# Reading a binder's interface, mutation by mutation

A phenylalanine stands out from a β-strand of our target, a sensory transduction regulator from Clostridiaceae, offering its ring to a binder. Around it, strands and loops present a mix of nonpolar and charged side chains.

Target sequence: MLLKNKFIKYMCINKIPFKENEDTVFLQIKGNSKDKYELYVRFEDENIAVGLMNALAFDKSKEIEVLEVLNELNSLEDNYIKFRSLDDMIIADTIIPITDKSVNFRKLEKFVLDFVSTLEMYLQDIYEVIE

Starting sequence of the 70-residue helical minibinder: QSARERYLEIFAGWLLWKIEEAIKAAEEGEGSEEAIEEEKEYLKKIAKILVKASPKYRSEILEALNKLLQ

In silico complex, binder last:
Amino acid sequence: MLLKNKFIKYMCINKIPFKENEDTVFLQIKGNSKDKYELYVRFEDENIAVGLMNALAFDKSKEIEVLEVLNELNSLEDNYIKFRSLDDMIIADTIIPITDKSVNFRKLEKFVLDFVSTLEMYLQDIYEVIE
Amino acid sequence: QSARERYLEIFAGWLLWKIEEAIKAAEEGEGSEEAIEEEKEYLKKIAKILVKASPKYRSEILEALNKLLQ
Repeated sequence: MLLKNKFIKYMCINKIPFKENEDTVFLQIKGNSKDKYELYVRFEDENIAVGLMNALAFDKSKEIEVLEVLNELNSLEDNYIKFRSLDDMIIADTIIPITDKSVNFRKLEKFVLDFVSTLEMYLQDIYEVIE
Repeated sequence: QSARERYLEIFAGWLLWKIEEAIKAAEEGEGSEEAIEEEKEYLKKIAKILVKASPKYRSEILEALNKLLQ
């Protein structure tokens, strides 16, 4: 059984709204600041990717400043979120390796919530550098 | 599949879903007129980025935008 289908069943049972698109599930998660975050959870062969879908677009003229901030955030010891620049957008995601086929979906949900909390620690620095 | 193609695929799917939700919200009268217009402008901005970044999704995104903006 595909892990995605089991996670979808878990979300249906727990009445968590979602949208499925191929290997990806889109979620809306409320953060501590009452902001709503658009996230994706993508099920790959050997890992699960969790990432932010809110568009963090920046003007090309700010690219150097953006890359400096992203490098600084990626260098923080307690930060597990990878920040990348692709096509003048900032991508924030992380990857969870799948070490067995029995995934605890309560733990996966908790990880998604922790991703939002962790992301909130860094978003102000990103907002200040992008326009 | 490159990391760029993977991200564009995910982002395009997300955008089309958000446009569908915005159409439903407008048809059902959810939210203020100001909130509806702000969402439309936000989605147009994102769509411009994706259409420029990937010709593959251009037609689908533009068609969805036309429905949203009529």

Every structure and binding outcome here comes from computation rather than experiment. Each variant is built on, and compared with, the baseline, meaning the best design so far. Mutations are always in the binder.

## Variant 1

Q: Phe11, on helix 1, packs against target Met53, Ala55 and Met89, and Ile49, on helix 2, also meets Met89. Is Phe11Trp with Ile49His predicted to enhance affinity, reduce it or be neutral?

A: Neutral, so the baseline stays. Trp11 keeps the same partners, while His49 retains Met89, adds target Ala57 and hydrogen-bonds to target Asp88. Binder Ala53 loses target Asp87, so gains and losses may cancel.

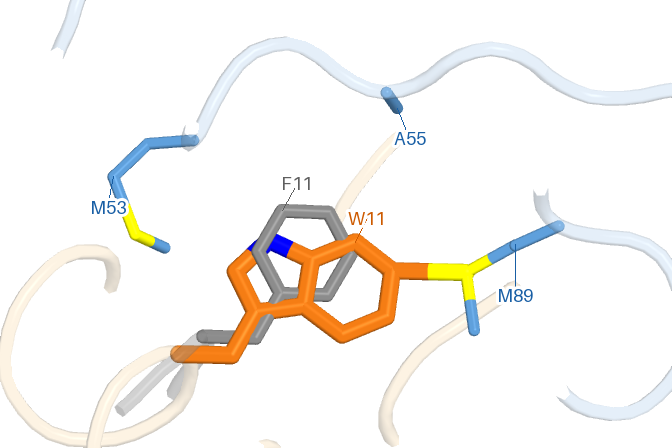
Phe11Trp beside target Met53, Ala55 and Met89, with the old side chain gray, the new one orange and target residues blue. In every panel, a dashed line is a polar contact in that particular model; a bond that most other predictions lack is treated as absent in the text.

## Variant 2

Q: Gly13, on helix 1, only grazes target Asn21 and Phe26. Would Gly13Thr change predicted binding?

A: No, essentially not, and it is set aside. Threonine packs against both residues, but β-branched side chains suit helices poorly, which may limit the benefit.

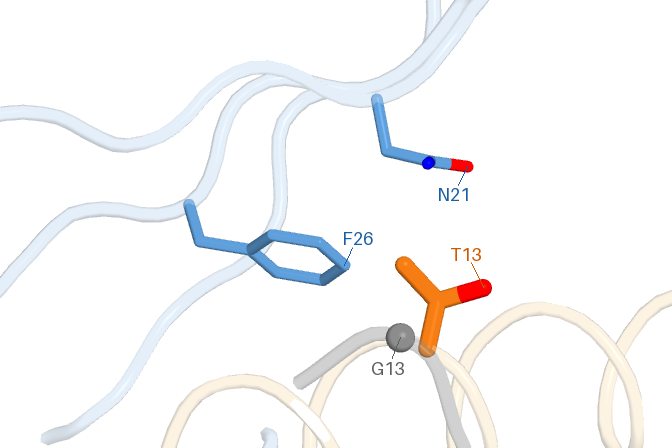
Gly13Thr with target Asn21 and Phe26.

## Variant 3

Q: On helix 1, Glu9 forms a salt bridge with target Arg42 but lies near the like-charged target Glu22. Trp14 rests on target Phe26, Glu38 and Met53, and Lys18 pairs with Glu38. With Glu9Asn, Trp14Tyr and Lys18Arg, would predicted binding get stronger?

A: No, it would weaken instead. The complex cannot be modelled reliably, so no new contacts can be read. A lost charge and a smaller ring are plausible causes, but the mutations cannot be separated.

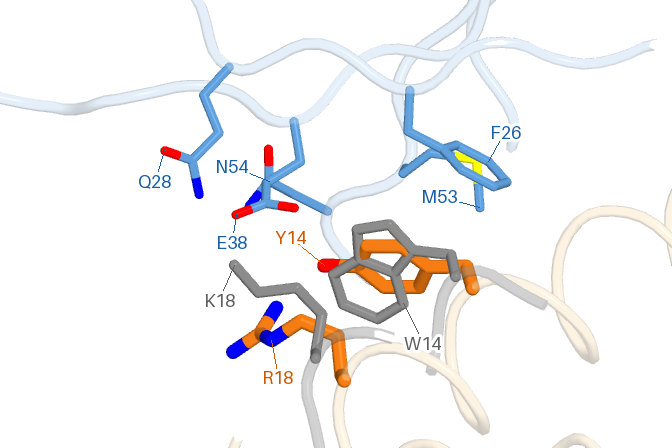
Trp14Tyr and Lys18Arg near target Phe26, Glu38 and Met53.

## Variant 4

Q: Arg4, early in helix 1, forms a salt bridge with target Asp87. Should we classify Arg4Tyr as enhancing, reducing or neutral for predicted affinity?

A: Neutral, and we keep arginine. Tyrosine gives up the charge pair and leans on target Leu86, apparently an even trade.

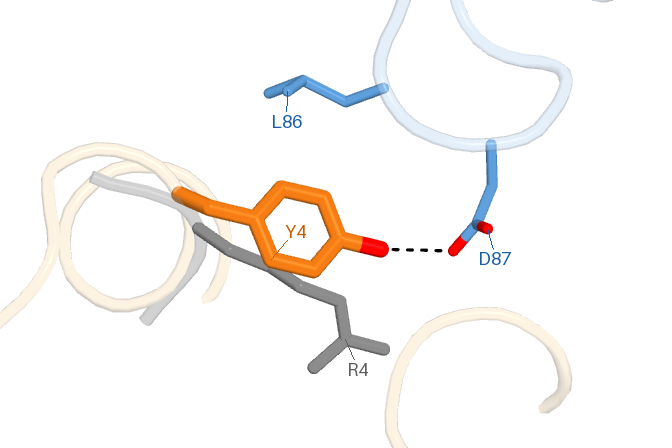
Arg4Tyr with target Leu86 and Asp87.

## Variant 5

Q: Ile10 sits on helix 1 against target Phe26, Tyr40, Arg42 and Met53, while Glu9 and Lys18 pair with target Arg42 and Glu38. Would Glu9Asp, Ile10Leu and Lys18Ser leave predicted binding any different?

A: Yes, weaker, and the binder's placement becomes uncertain. Aspartate has less reach and serine has no charge, so both salt bridges may suffer. Leucine's own effect remains hidden.

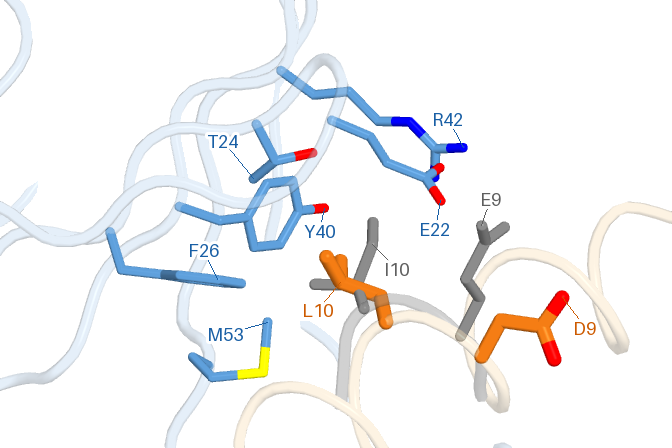
Ile10Leu and Glu9Asp among target Phe26, Tyr40, Arg42 and Met53.

## Variant 6

Q: Arg6, on helix 1, pairs with target Glu44 and lies against target Arg42 despite their like charges. Lys18 pairs with target Glu38. If the binder carried Arg6Gln and Lys18Ser, would we expect stronger binding?

A: No, it is predicted to be far weaker, with no dependable model of the complex. Losing positive partners for both glutamates probably outweighs any relief of repulsion from Arg42.

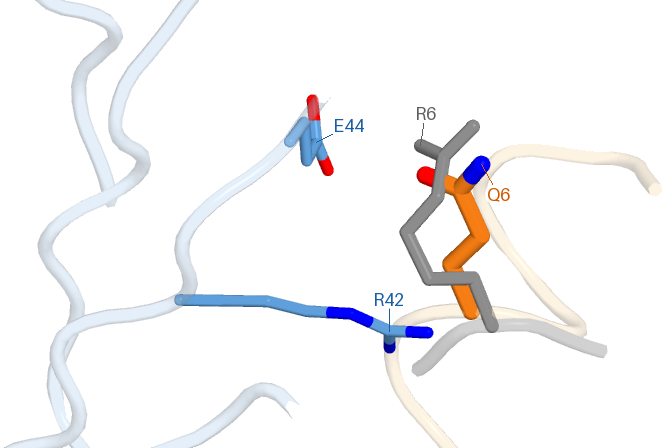
Arg6Gln with target Arg42 and Glu44.

## Variant 7

Q: Glu9 pairs with target Arg42, Phe11 covers target Met53, Ala55 and Met89, and Leu50, on helix 2, makes no lasting target contact. How should we classify the predicted effect of Glu9Asp, Phe11His and Leu50Phe?

A: Affinity-reducing, and the binding geometry is unresolved. Polar histidine may suit the methionines poorly, though the shortened acid or added bulk at position 50 could also be responsible.

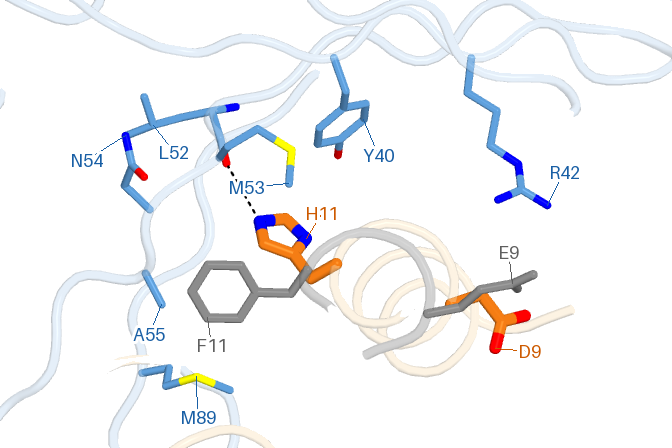
Phe11His and Glu9Asp near target Arg42, Met53, Ala55 and Met89.

## Variant 8

Q: Ile10 contacts target Phe26, Tyr40, Arg42 and Met53, whereas Leu50 has no regular target partner. Would Ile10Asn with Leu50Ile alter predicted binding?

A: No, hardly at all, so the starting design remains the baseline. Asn10 merely brushes the old partners and target Thr24, Ile50 stays out of the interface, and binder Trp17 gains target Phe18. Isoleucine's packing at position 10 seems dispensable.

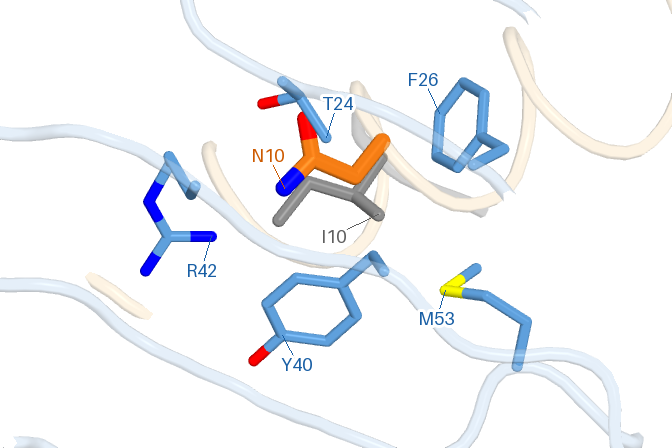
Ile10Asn among target Thr24, Phe26, Tyr40, Arg42 and Met53.

## Variant 9

Q: On helix 2, Tyr42 skims the target loop residues Asn54 and Ala55, and Ile46 rests on Ala55. With Tyr42Phe and Ile46Gln, would predicted binding get stronger?

A: Yes, much stronger, and this becomes the baseline. Phe42 settles against Asn54, while Gln46 packs against both loop residues and hydrogen-bonds to the backbone of Ala55. Binder Trp14 and Ile49 gain contacts with this loop too, though Ile10 leaves target Tyr40 and Arg42. An amide suits a loop with an available backbone group, so a snugger fit there is a likely reason, but the credit belongs to the pair.

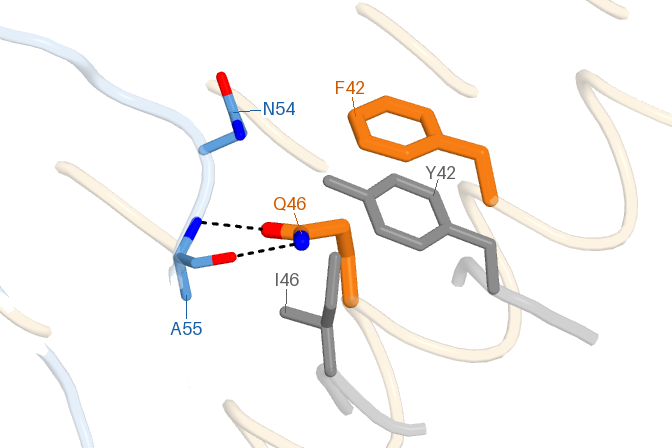
Ile46Gln and Tyr42Phe with target Asn54 and Ala55.

## Variant 10

Q: Arg4 now touches target Leu86 as well as pairing with Asp87. Is Arg4Lys predicted to be enhancing, reducing or neutral?

A: Neutral, so arginine stays. Lysine, also long and positive, reproduces both interactions. Together with the earlier tyrosine, this suggests a tolerant position.

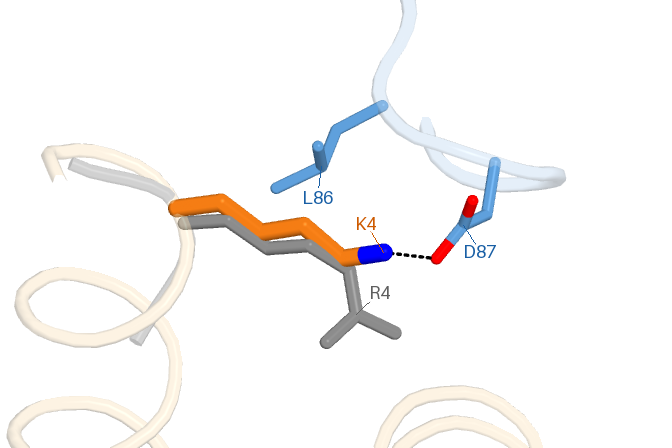
Arg4Lys beside target Leu86 and Asp87.

## Variant 11

Q: Tyr7, on helix 1, lies against target Met53, Leu86 and Ile91. Gln46 packs along target Asn54 and Ala55 and bonds to the latter's backbone. Would Tyr7Ile with Gln46Asn make any difference to predicted binding?

A: Yes, it would be far weaker. Ile7 keeps Leu86 and Ile91 but loses Met53. Asn46, a methylene shorter, loses the hydrogen bond and only skirts the loop, and binder Trp14 parts from Asn54. Both new side chains seem to lack reach, though either could dominate the loss.

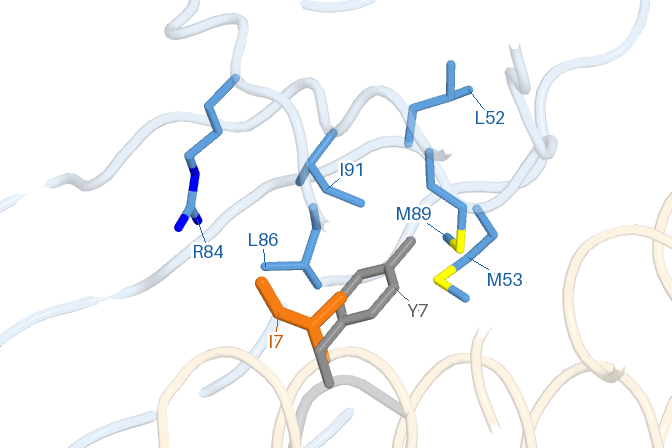
Tyr7Ile near target Met53, Leu86 and Ile91.

## Variant 12

Q: Trp14 spans target Phe26, Glu38, Met53 and Asn54 and hydrogen-bonds to Glu38. Binder Phe42 also touches Asn54. If we introduce Trp14Glu and Phe42Trp, is binding expected to strengthen?

A: No, the prediction is far weaker binding, without a trustworthy arrangement of the two proteins. Glutamate removes a broad ring and puts negative charge near Glu38, a likely mismatch. The larger ring at position 42 may also interfere.

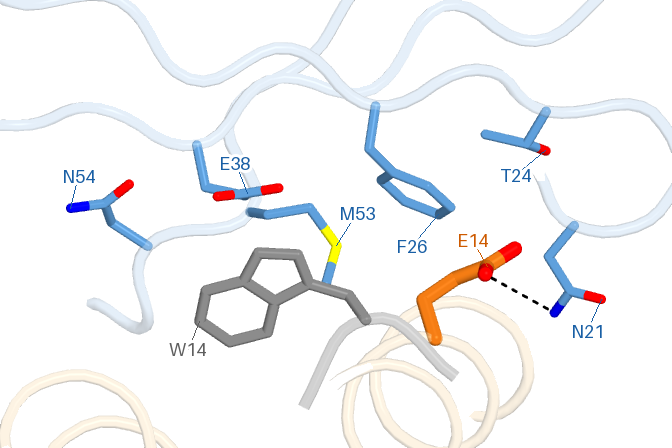
Trp14Glu among target Phe26, Glu38, Met53 and Asn54.

## Variant 13

Q: In the current baseline, Ile10 packs against target Phe26 and Met53. Is Ile10Leu alone predicted to enhance affinity, reduce it or leave it unchanged?

A: Enhance it, and leucine is carried forward. It keeps both partners and adds target Thr24 and Tyr40, while binder Tyr7 gains target Met89. Branching farther from the backbone may fit this strand surface better and favor the helix. Variant 5's loss therefore probably reflects its other mutations or its different baseline.

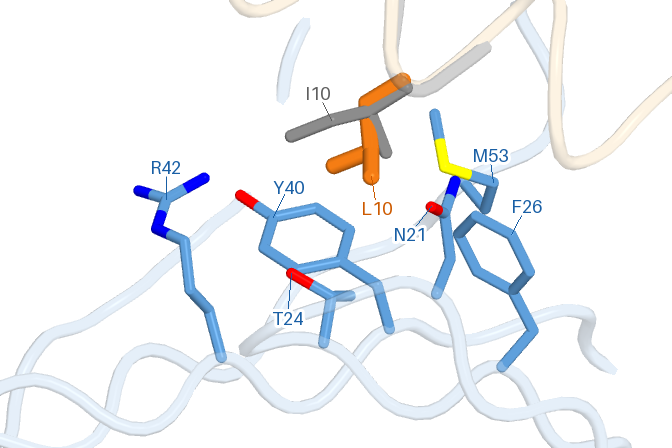
Ile10Leu with target Thr24, Phe26, Tyr40 and Met53.

## Variant 14

Q: On helix 1, Ala3 has no consistent target contact, Tyr7 covers target Met53, Leu86, Met89 and Ile91, and Gly13 grazes target Asn21 and Phe26. Would Ala3Glu, Tyr7Trp and Gly13Ala change predicted binding?

A: Yes, it would be stronger, and all three enter the baseline. Glu3 forms a salt bridge with target Arg84, Trp7 spreads a larger ring over the same nonpolar patch, and Ala13 meets Phe26, although binder Phe11 loses Met89. Alanine also favors helices more than glycine or threonine does. Each could help, but none is tested alone.

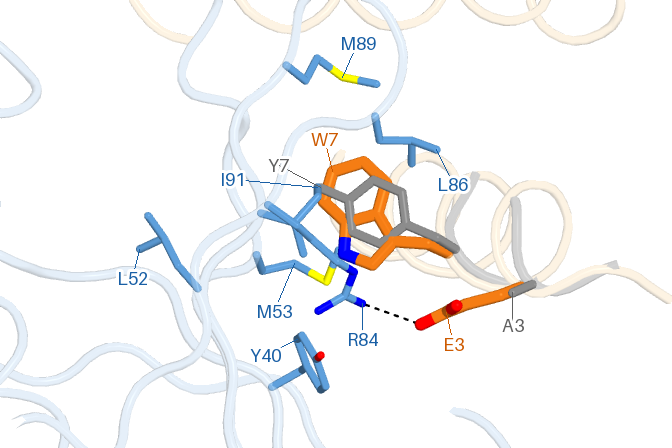
Tyr7Trp and Ala3Glu near target Met53, Arg84, Leu86, Met89 and Ile91.

## Variant 15

Q: Glu3 pairs with target Arg84, Phe11 rests on target Ala55, and Lys18 packs and pairs with target Glu38. With Glu3Gln, Phe11Tyr and Lys18Glu, would predicted binding get stronger?

A: No, it would weaken greatly. Gln3 scarcely reaches Arg84, and Tyr11 keeps Ala55 while adding target Met53. Glu18 hydrogen-bonds to target Gln28 but places its charge beside Glu38. Binder Arg6 also loses its salt bridge to target Glu44. Disrupted charge pairing is the likeliest explanation.

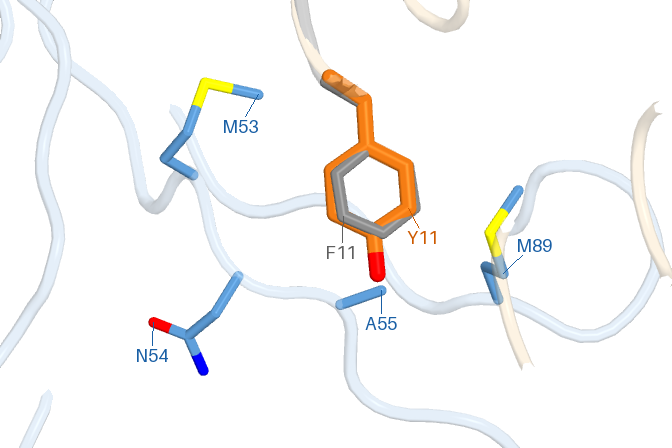
Phe11Tyr near target Met53 and Ala55.

## Variant 16

Q: Binder Ala53, on helix 2, lightly touches target Asp87 and Met89. Does Ala53Leu count as enhancing, reducing or neutral in predicted affinity?

A: Reducing, so alanine stays. Leucine packs against target Ala57, Asp88 and Met89, yet binder Arg6 loses its salt bridges to target Asp23 and Glu44. The extra bulk may tilt the binder, gaining contact locally at a cost elsewhere.

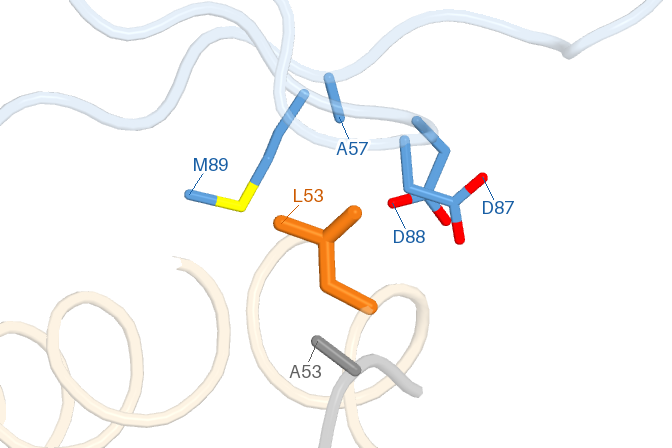
Ala53Leu with target Ala57, Asp87, Asp88 and Met89.

## Variant 17

Q: Leu10 now rests on target Thr24, Phe26 and Met53. Would Leu10Val leave predicted binding any different?

A: No, essentially the same, and leucine is retained. Valine loses Thr24 but keeps Phe26 and Met53. These contacts do not explain why valine matches leucine when isoleucine earlier fell short, so branching offers no firm rule here.

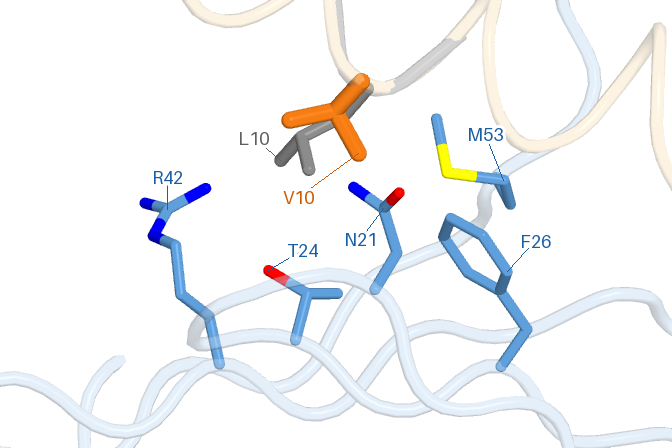
Leu10Val beside target Thr24, Phe26 and Met53.

## The resulting design

The best design is variant 14, carrying Ala3Glu, Tyr7Trp, Ile10Leu, Gly13Ala, Tyr42Phe and Ile46Gln. Its interface is modelled with confidence, and it is predicted to bind far better than the start.

Final sequence: QSERERWLELFAAWLLWKIEEAIKAAEEGEGSEEAIEEEKEFLKKQAKILVKASPKYRSEILEALNKLLQ

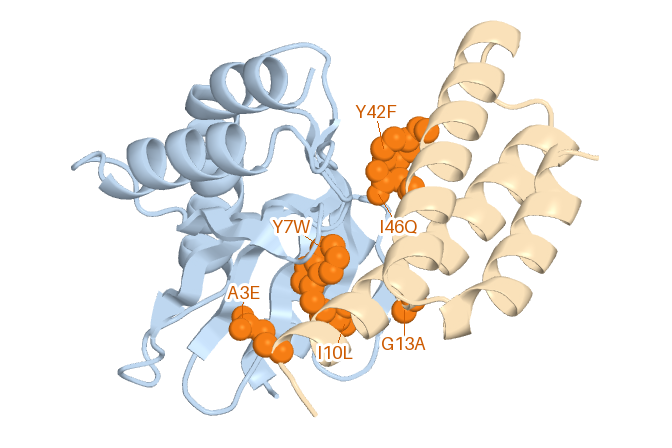
The final complex, with the target pale blue, the binder pale orange and side chains that differ from the start as orange spheres.

## What this target wants

The predictions favor large aromatics on helix 1: Trp7 over target Met53, Leu86, Met89 and Ile91, and Trp14 across target Phe26 and Met53, with a hydrogen bond to Glu38. Binder Leu10, Ala13 and Trp17 complete the packing around Phe26, with valine also acceptable at position 10.

On helix 2, they favor Phe42 together with Gln46, whose amide reaches the backbone of target Ala55. This pair brings the largest predicted gain.

Around the edge, they favor complementary charges: binder Glu3 for target Arg84, Arg6 for target Asp23 and Glu44, and Lys18 for target Glu38. Position 4 is more forgiving.

They disfavor leucine's bulk at binder position 53, acids facing target Glu38, and smaller side chains at binder positions 7, 9, 14 and 46. Every variant replacing Lys18, even with arginine, also loses predicted affinity. Apart from position 53, these warnings come from combined mutations, so they do not establish any single residue's effect.